Acyl carrier protein, the small bacterial protein that carries growing fatty acid chains, poses a chemical problem for an antibody. At the site considered here, acidic side chains lie among nonpolar patches on helices and loops, so a binder must cover greasy surface while accommodating charges that prefer water.

Target sequence: MNTIYEKLKSIITVYLPEDVEVNDITKDSHLMNELNINSAHLVDIVLDIEDEFNIEISNDDIEQMQTVEDAIQAIERKLKD

Starting antibody Fv, with heavy (VH) and light (VL) domains: VH: EVQLVESGGGLVQPGGSLRLSCAASGFKFSVSAMNWVRQAPGKGLEWVGQILNLGGITTTHYAESVKGRFTISRDDSKNSLYLQMNSLKTEDTAVYYCARLIAGKLAKSYWGQGTTVTVSS VL: DIVMTQTPLSLSVTPGQPASISCKSSQSLLKSGGYNPLNWVLQKPGQSPQRLIYEASNRDSGVPDRFSGSGSGTDFTLKISRVEAEDVGVYYCMQSKDLPTFGQGTKLEIK

In silico complex, binder last:
Amino acid sequence: MNTIYEKLKSIITVYLPEDVEVNDITKDSHLMNELNINSAHLVDIVLDIEDEFNIEISNDDIEQMQTVEDAIQAIERKLKD
Amino acid sequence: EVQLVESGGGLVQPGGSLRLSCAASGFKFSVSAMNWVRQAPGKGLEWVGQILNLGGITTTHYAESVKGRFTISRDDSKNSLYLQMNSLKTEDTAVYYCARLIAGKLAKSYWGQGTTVTVSS
Amino acid sequence: DIVMTQTPLSLSVTPGQPASISCKSSQSLLKSGGYNPLNWVLQKPGQSPQRLIYEASNRDSGVPDRFSGSGSGTDFTLKISRVEAEDVGVYYCMQSKDLPTFGQGTKLEIK
């Protein structure tokens, strides 16, 4: 059974640059500053999240989404709506 | 269904200007990185540039061949993408496509039908 | 910029026979986690381009399973196991590791 975290991790892993290991991902990881994901790929991650969870993520949600945990909480909020 | 509809193409003299538009529907335009891609007659696809908005920050990128002459902009309230082309050259003659080019695992890519720009005396 | 080089630039294939297209990148596309942001795009005559394959080997929705992509790093291949008349057009590889760049295209014709 895959949790929200495990599904999100599998999405993020597609975009990790060669100098960041999959095992470096934690819930506290900062998407751009620690995982080194560029802004264009972060947009692609958001679109992948929307498709995976069948939710809509607004620009306001994105502005508050800096860490993996922030993304989990945004997904949890959207799934309850 | 997804639609991307380009407009604004036409005939223009070298040194002239032209503005292309792309109307988008059926997907989340405001969170998409949008691209212009062109195809000269009988030639292959050439990426022209990209614009994205993320967290309130707009970022643009351009192919070297068009830097300083072309400007990409967007209006997310109208789901519209624009390409302002200045100082046009004959080698800018092409069909211009707007596209969502996705590298992602699940997100789909979309291409418009294209609009033709002819730069000729 | 990452340069994408396709071979051959033209193919003429008897219906029902296989076809193979090579794409080479000027630098490795391999990312951590084993993914390659390499896409295959088909432009049929008189039509807009459309993506066939993403992440080197995954077929887009609605793409027949006679299309398969493979490869990693710098060397990628698109194969069509049995070419059909509807497969004619120009095939492009495109990398999306950084700002997108396209190969020169491979024109597939039926003979």

Every structure and binding outcome below was computed, not measured. Residues are numbered sequentially along each chain, not by an antibody numbering scheme. Each candidate carried one edit to the parent sequence, meaning the best design up to that point.

In the starting model, the heavy chain's binding loops (CDRs) lay mainly along the target from Ser39 to Ile62, with CDR-H3 also reaching Val14 and Tyr15. The light chain met target His41 and the stretch from Thr13 to Val20.

## Candidate 1: light position 55

Light Glu55→Ala, in CDR-L2, was computed to weaken binding to the target. The glutamate had only grazed target Val14, yet with alanine the complex could not be placed reliably. So marginal a contact did not explain the loss. The parent sequence kept glutamate.

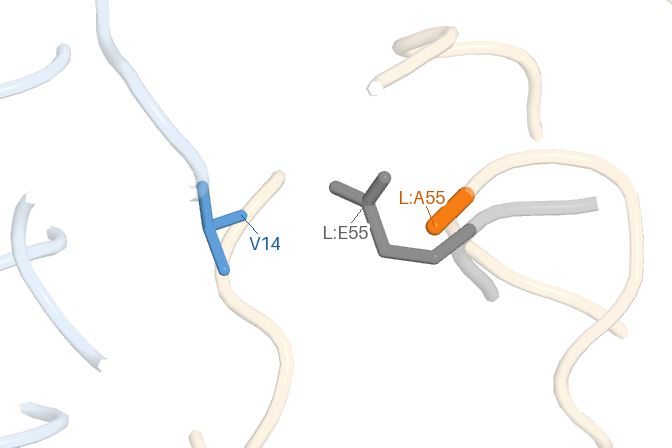
Light Glu55→Ala beside target Val14, with the old side chain in gray, the new one in orange and the target's residues in blue. Dashes in these pictures mark polar contacts in a single prediction; the description keeps to bonds found in a majority of the models.

## Candidate 2: heavy position 105

The bottom line on heavy Lys105→Gly was improved predicted binding. In CDR-H3, the lysine had rested against target Val14 while its backbone hydrogen-bonded to target Tyr15 and Asp48. Glycine only skimmed the latter pair, but new hydrogen bonds joined the heavy Ala103 backbone to target Asp44, and light Ser32 to the target Pro17 backbone. Light Ser32 also lost its packing against target Leu16.

Removing the lysine may have let the loops settle more favorably. The edit was carried forward.

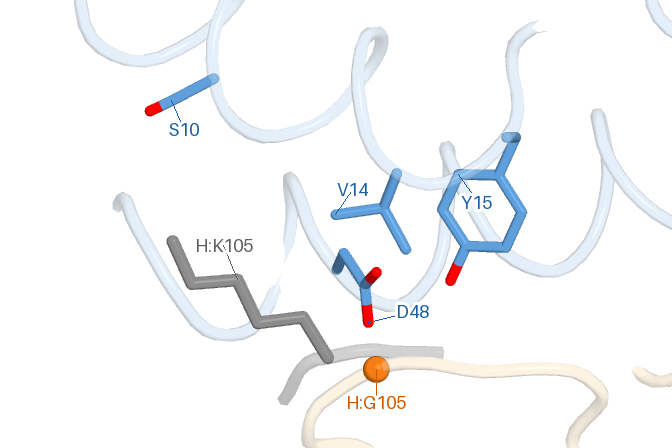
Heavy Lys105→Gly with target Ser10, Val14, Tyr15 and Asp48.

## Candidate 3: light position 30

In silico, light Leu30→Phe lowered affinity for the target. The CDR-L1 leucine had scarcely reached target Glu18, whereas phenylalanine pressed against it. Light Ser32 regained target Leu16 but lost its packing with Glu18 and its bond to the Pro17 backbone. The ring, a poor partner for a carboxylate, may have displaced this neighbor. Leucine stayed.

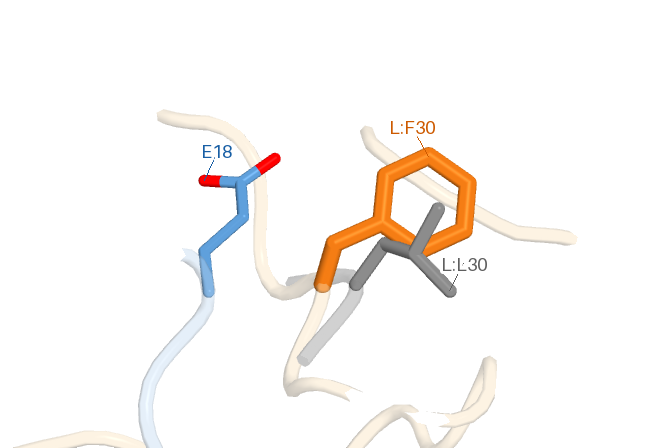
Light Leu30→Phe next to target Glu18.

## Candidate 4: light position 35

Within the binder, light Tyr35→Thr decreased predicted affinity. This CDR-L1 tyrosine had lain against target Thr13 and Val14, and threonine instead hydrogen-bonded to the Val14 backbone. Heavy Ala103 gained packing with target Tyr15, while light Lys31 lost a hydrogen bond to target His41. A small polar group apparently could not replace the ring's broad surface, and tyrosine was retained.

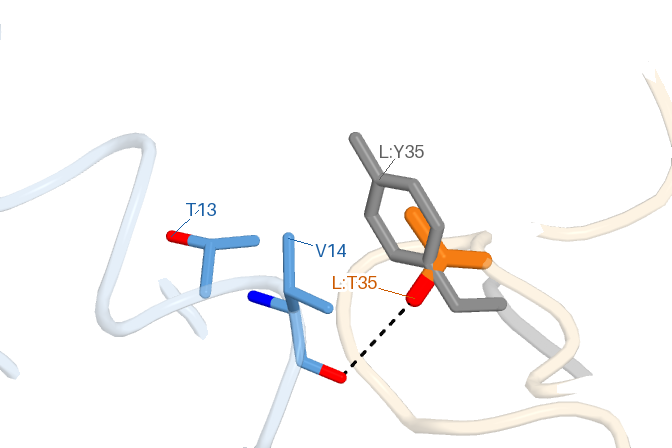
Light Tyr35→Thr with target Thr13 and Val14.

## Candidate 5: light position 32

When introduced into this binder, light Ser32→Glu severely impaired modelled binding. The CDR-L1 serine had nestled against target Glu18 and hydrogen-bonded to the backbone at target Pro17 and Val20. Glutamate yielded no dependable bound arrangement. It is longer, cannot donate serine's hydrogen bond, and was probably repelled by target Glu18 and Glu21. The edit was dropped.

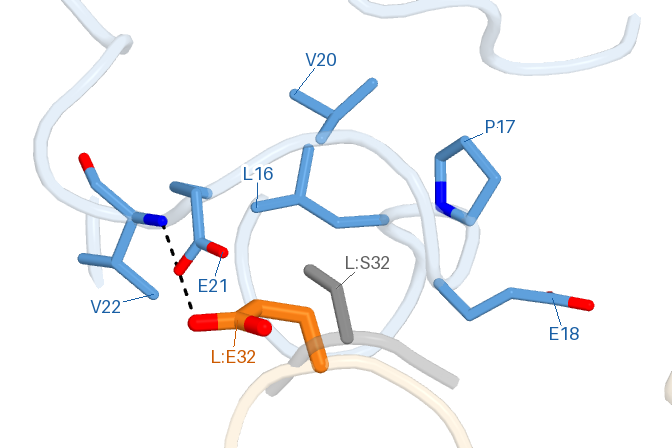
Light Ser32→Glu with target Leu16, Pro17, Glu18, Val20, Glu21 and Val22.

## Candidate 6: heavy position 55

The heavy Gly55→Ser variant seemed, in the model, to bind about as strongly as the parent sequence. The CDR-H2 glycine had brushed target Asn59, Ile62 and Glu63, and serine brushed only Glu63. The bond from light Lys31 to target His41 disappeared without evident cost. The added hydroxyl found no clear partner, and glycine remained.

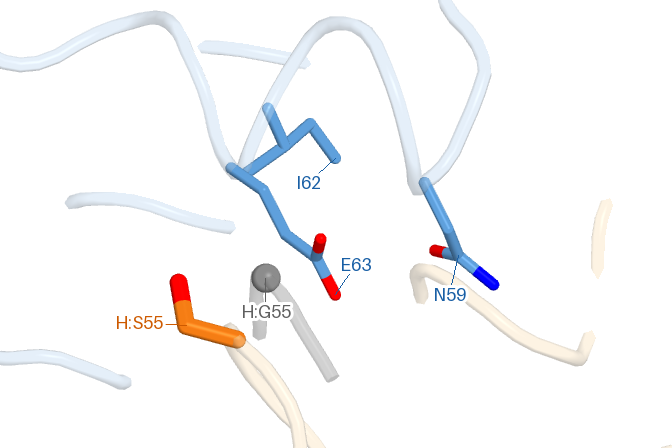
Heavy Gly55→Ser near target Asn59, Ile62 and Glu63.

## Candidate 7: heavy position 103

For heavy Ala103→Lys, the computation gave far weaker binding. The alanine's backbone had hydrogen-bonded to target Asp44, and with lysine no trustworthy complex emerged. Although a positive charge might seem suited to that aspartate, this part of CDR-H3 may have lacked room for a long side chain. Alanine was kept.

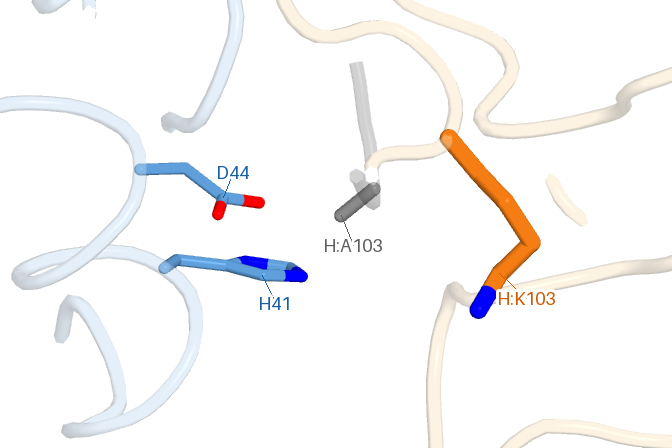
Heavy Ala103→Lys laid onto the parent sequence's pose, with target His41 and Asp44.

## Candidate 8: heavy position 105

The verdict on heavy Gly105→His was that predicted binding was essentially unaffected. Where glycine had made glancing contacts, histidine packed against target Val14 and bonded through its backbone to target Tyr15 and Asp48. Heavy Leu106 also gained packing with that aspartate. However, hydrogen bonds from heavy Ala103, heavy Gly104 and light Lys31 to the target were lost.

The gains and losses plausibly cancelled, and histidine's tolerance suggested that bulk alone had not been lysine's drawback. Glycine stayed.

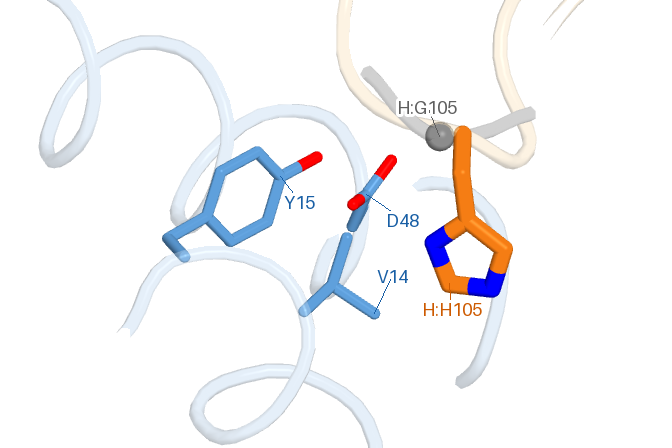
Heavy Gly105→His with target Val14, Tyr15 and Asp48.

## Candidate 9: heavy position 52

In silico, heavy Leu52→Val raised affinity for the target. Both side chains packed from CDR-H2 against target Ser39 and Ala40. With valine, however, heavy Val31, Ala33 and Ala103 gained packing against target Val46, Ala40 and His41, respectively, though light Lys31 lost its bond to that histidine. The shorter nonpolar side chain probably let the surrounding surfaces close together. Valine entered the parent sequence.

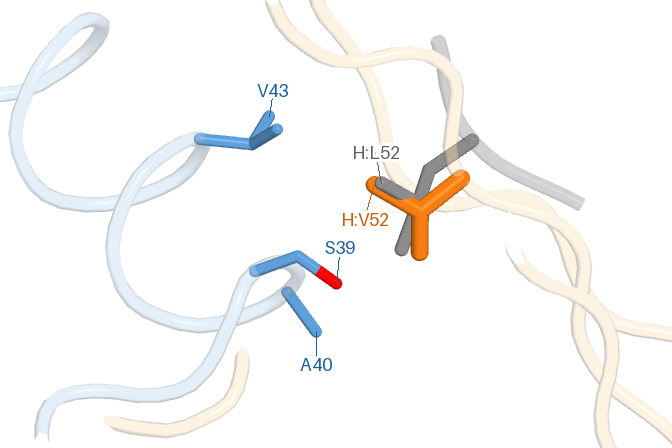
Heavy Leu52→Val with target Ser39, Ala40 and Val43.

## Candidate 10: light position 32

The light Ser32→Phe edit decreased the binder's expected affinity. Phenylalanine spread across target Glu18, Val20, Glu21 and Val22, but gave up serine's hydrogen bonds to the target backbone, and light Lys31 lost its packing with target Leu16. Together with the glutamate result, this suggested that a small hydrogen-bond donor mattered more here than added surface. Serine was retained.

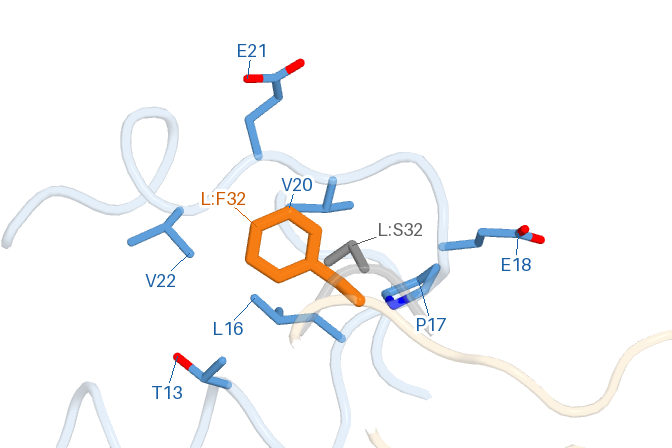
Light Ser32→Phe with target Leu16, Pro17, Glu18, Val20, Glu21 and Val22.

## Candidate 11: light position 31

Once introduced, light Lys31→Met improved predicted binding. The CDR-L1 lysine had packed against target Tyr15 and Leu16 and hydrogen-bonded to the Tyr15 backbone, while methionine kept only the packing. The backbones of heavy Ser30 and Gly55 gained bonds to target Asn59, and light Ser32 traded its bond to target Pro17 for a backbone-to-backbone bond with Leu16. Heavy Val31 and Ala103 lost their recently gained packing.

Methionine may have suited this nonpolar patch by offering similar reach with no charge to strip of water. It was carried forward.

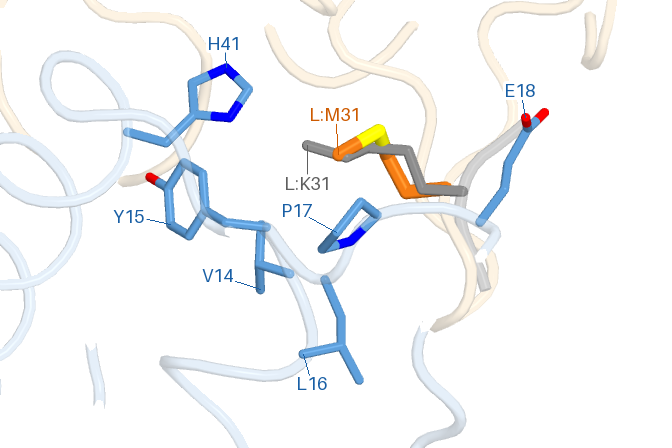
Light Lys31→Met with target Val14 through Glu18 and His41.

## Candidate 12: heavy position 30

The heavy Ser30→Asp variant appeared to match the parent sequence in computed binding strength. Both residues hydrogen-bonded from CDR-H1 to target Asn59 through their backbone, which probably made the side chain unimportant in this exchange. Serine remained.

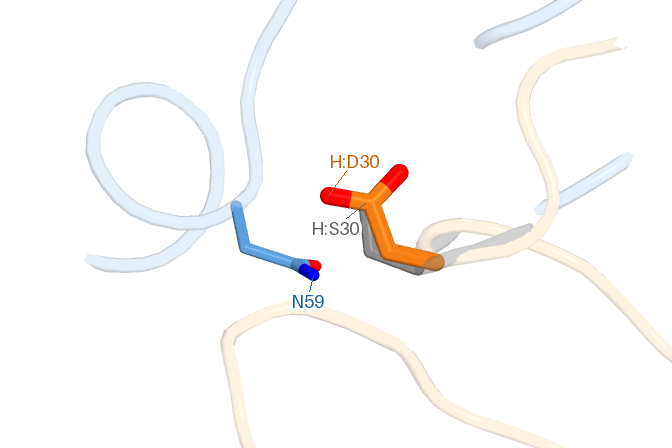
Heavy Ser30→Asp beside target Asn59.

## Candidate 13: light position 37

Light Pro37→Leu was computed to tighten binding. The CDR-L1 proline had made no consistent contact with the target, and leucine only lightly touched target Val14, Tyr15 and His41. These contacts hardly explained the gain, although leucine might have filled a gap or relieved proline's constraint on the backbone. The edit joined the parent sequence.

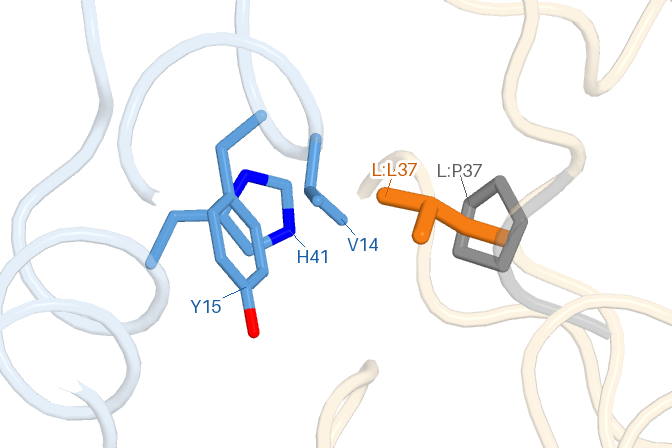
Light Pro37→Leu with target Val14, Tyr15 and His41.

## Candidate 14: light position 35

The upshot of light Tyr35→His was little change in modelled binding. Histidine lay against target Thr13 and Val14 as tyrosine had. Given threonine's poorer showing, a flat ring was likely the useful feature. The parent sequence kept tyrosine.

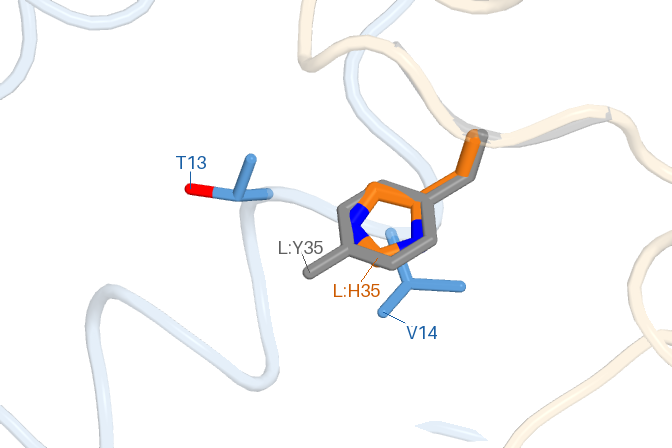
Light Tyr35→His with target Thr13 and Val14.

## Candidate 15: heavy position 102

In silico, heavy Ile102→Thr left affinity about the same. The CDR-H3 isoleucine had packed against target Asp44, whereas threonine merely grazed target Asp44 and Leu47. Nonpolar contact with a charged residue may have been worth little to begin with. Isoleucine stayed.

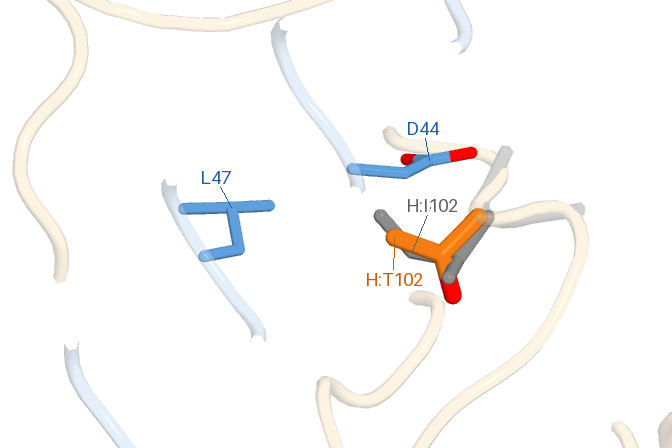
Heavy Ile102→Thr near target Asp44 and Leu47.

## The resulting design and the target's preferences

The best design overall was candidate 13, combining heavy Lys105→Gly and Leu52→Val with light Lys31→Met and Pro37→Leu. It was predicted to bind far better than the start, and its interface was modelled with confidence.

Final sequence: VH: EVQLVESGGGLVQPGGSLRLSCAASGFKFSVSAMNWVRQAPGKGLEWVGQIVNLGGITTTHYAESVKGRFTISRDDSKNSLYLQMNSLKTEDTAVYYCARLIAGGLAKSYWGQGTTVTVSS VL: DIVMTQTPLSLSVTPGQPASISCKSSQSLLMSGGYNLLNWVLQKPGQSPQRLIYEASNRDSGVPDRFSGSGSGTDFTLKISRVEAEDVGVYYCMQSKDLPTFGQGTKLEIK

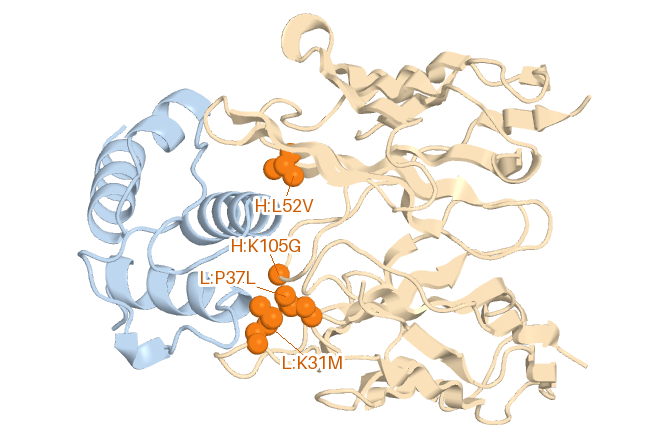
The whole final complex, with the target in pale blue, the binder in pale orange and side chains that differ from the start as orange spheres.

In the light chain, the predictions favored a CDR-L1 fitted closely to target Thr13 through Val20. That meant uncharged methionine at position 31, a small hydrogen-bonding serine at 32, a ring at 35, and leucine at 30 and 37. Light Glu55 was worth keeping despite its faint contact, and light Lys97, never varied, formed a salt bridge with target Glu18.

In the heavy chain, they favored compact side chains, with valine at 52 and alanine at 103, and either glycine or histidine over lysine at 105. Backbone hydrogen bonds reached target Tyr15, Asp44 and Asn59, while heavy positions 30, 55 and 102 tolerated the edits tried. Among unedited residues, heavy Lys28 paired with target Glu50, and heavy Val31, Leu54 and Ala107 covered nonpolar helix surface.

The predictions argued against acid or bulk at light 32, phenylalanine at light 30, and losing the ring at light 35. They also warned against choosing lysine simply because the target is acidic, since uncharged residues fared better at heavy 103, heavy 105 and light 31.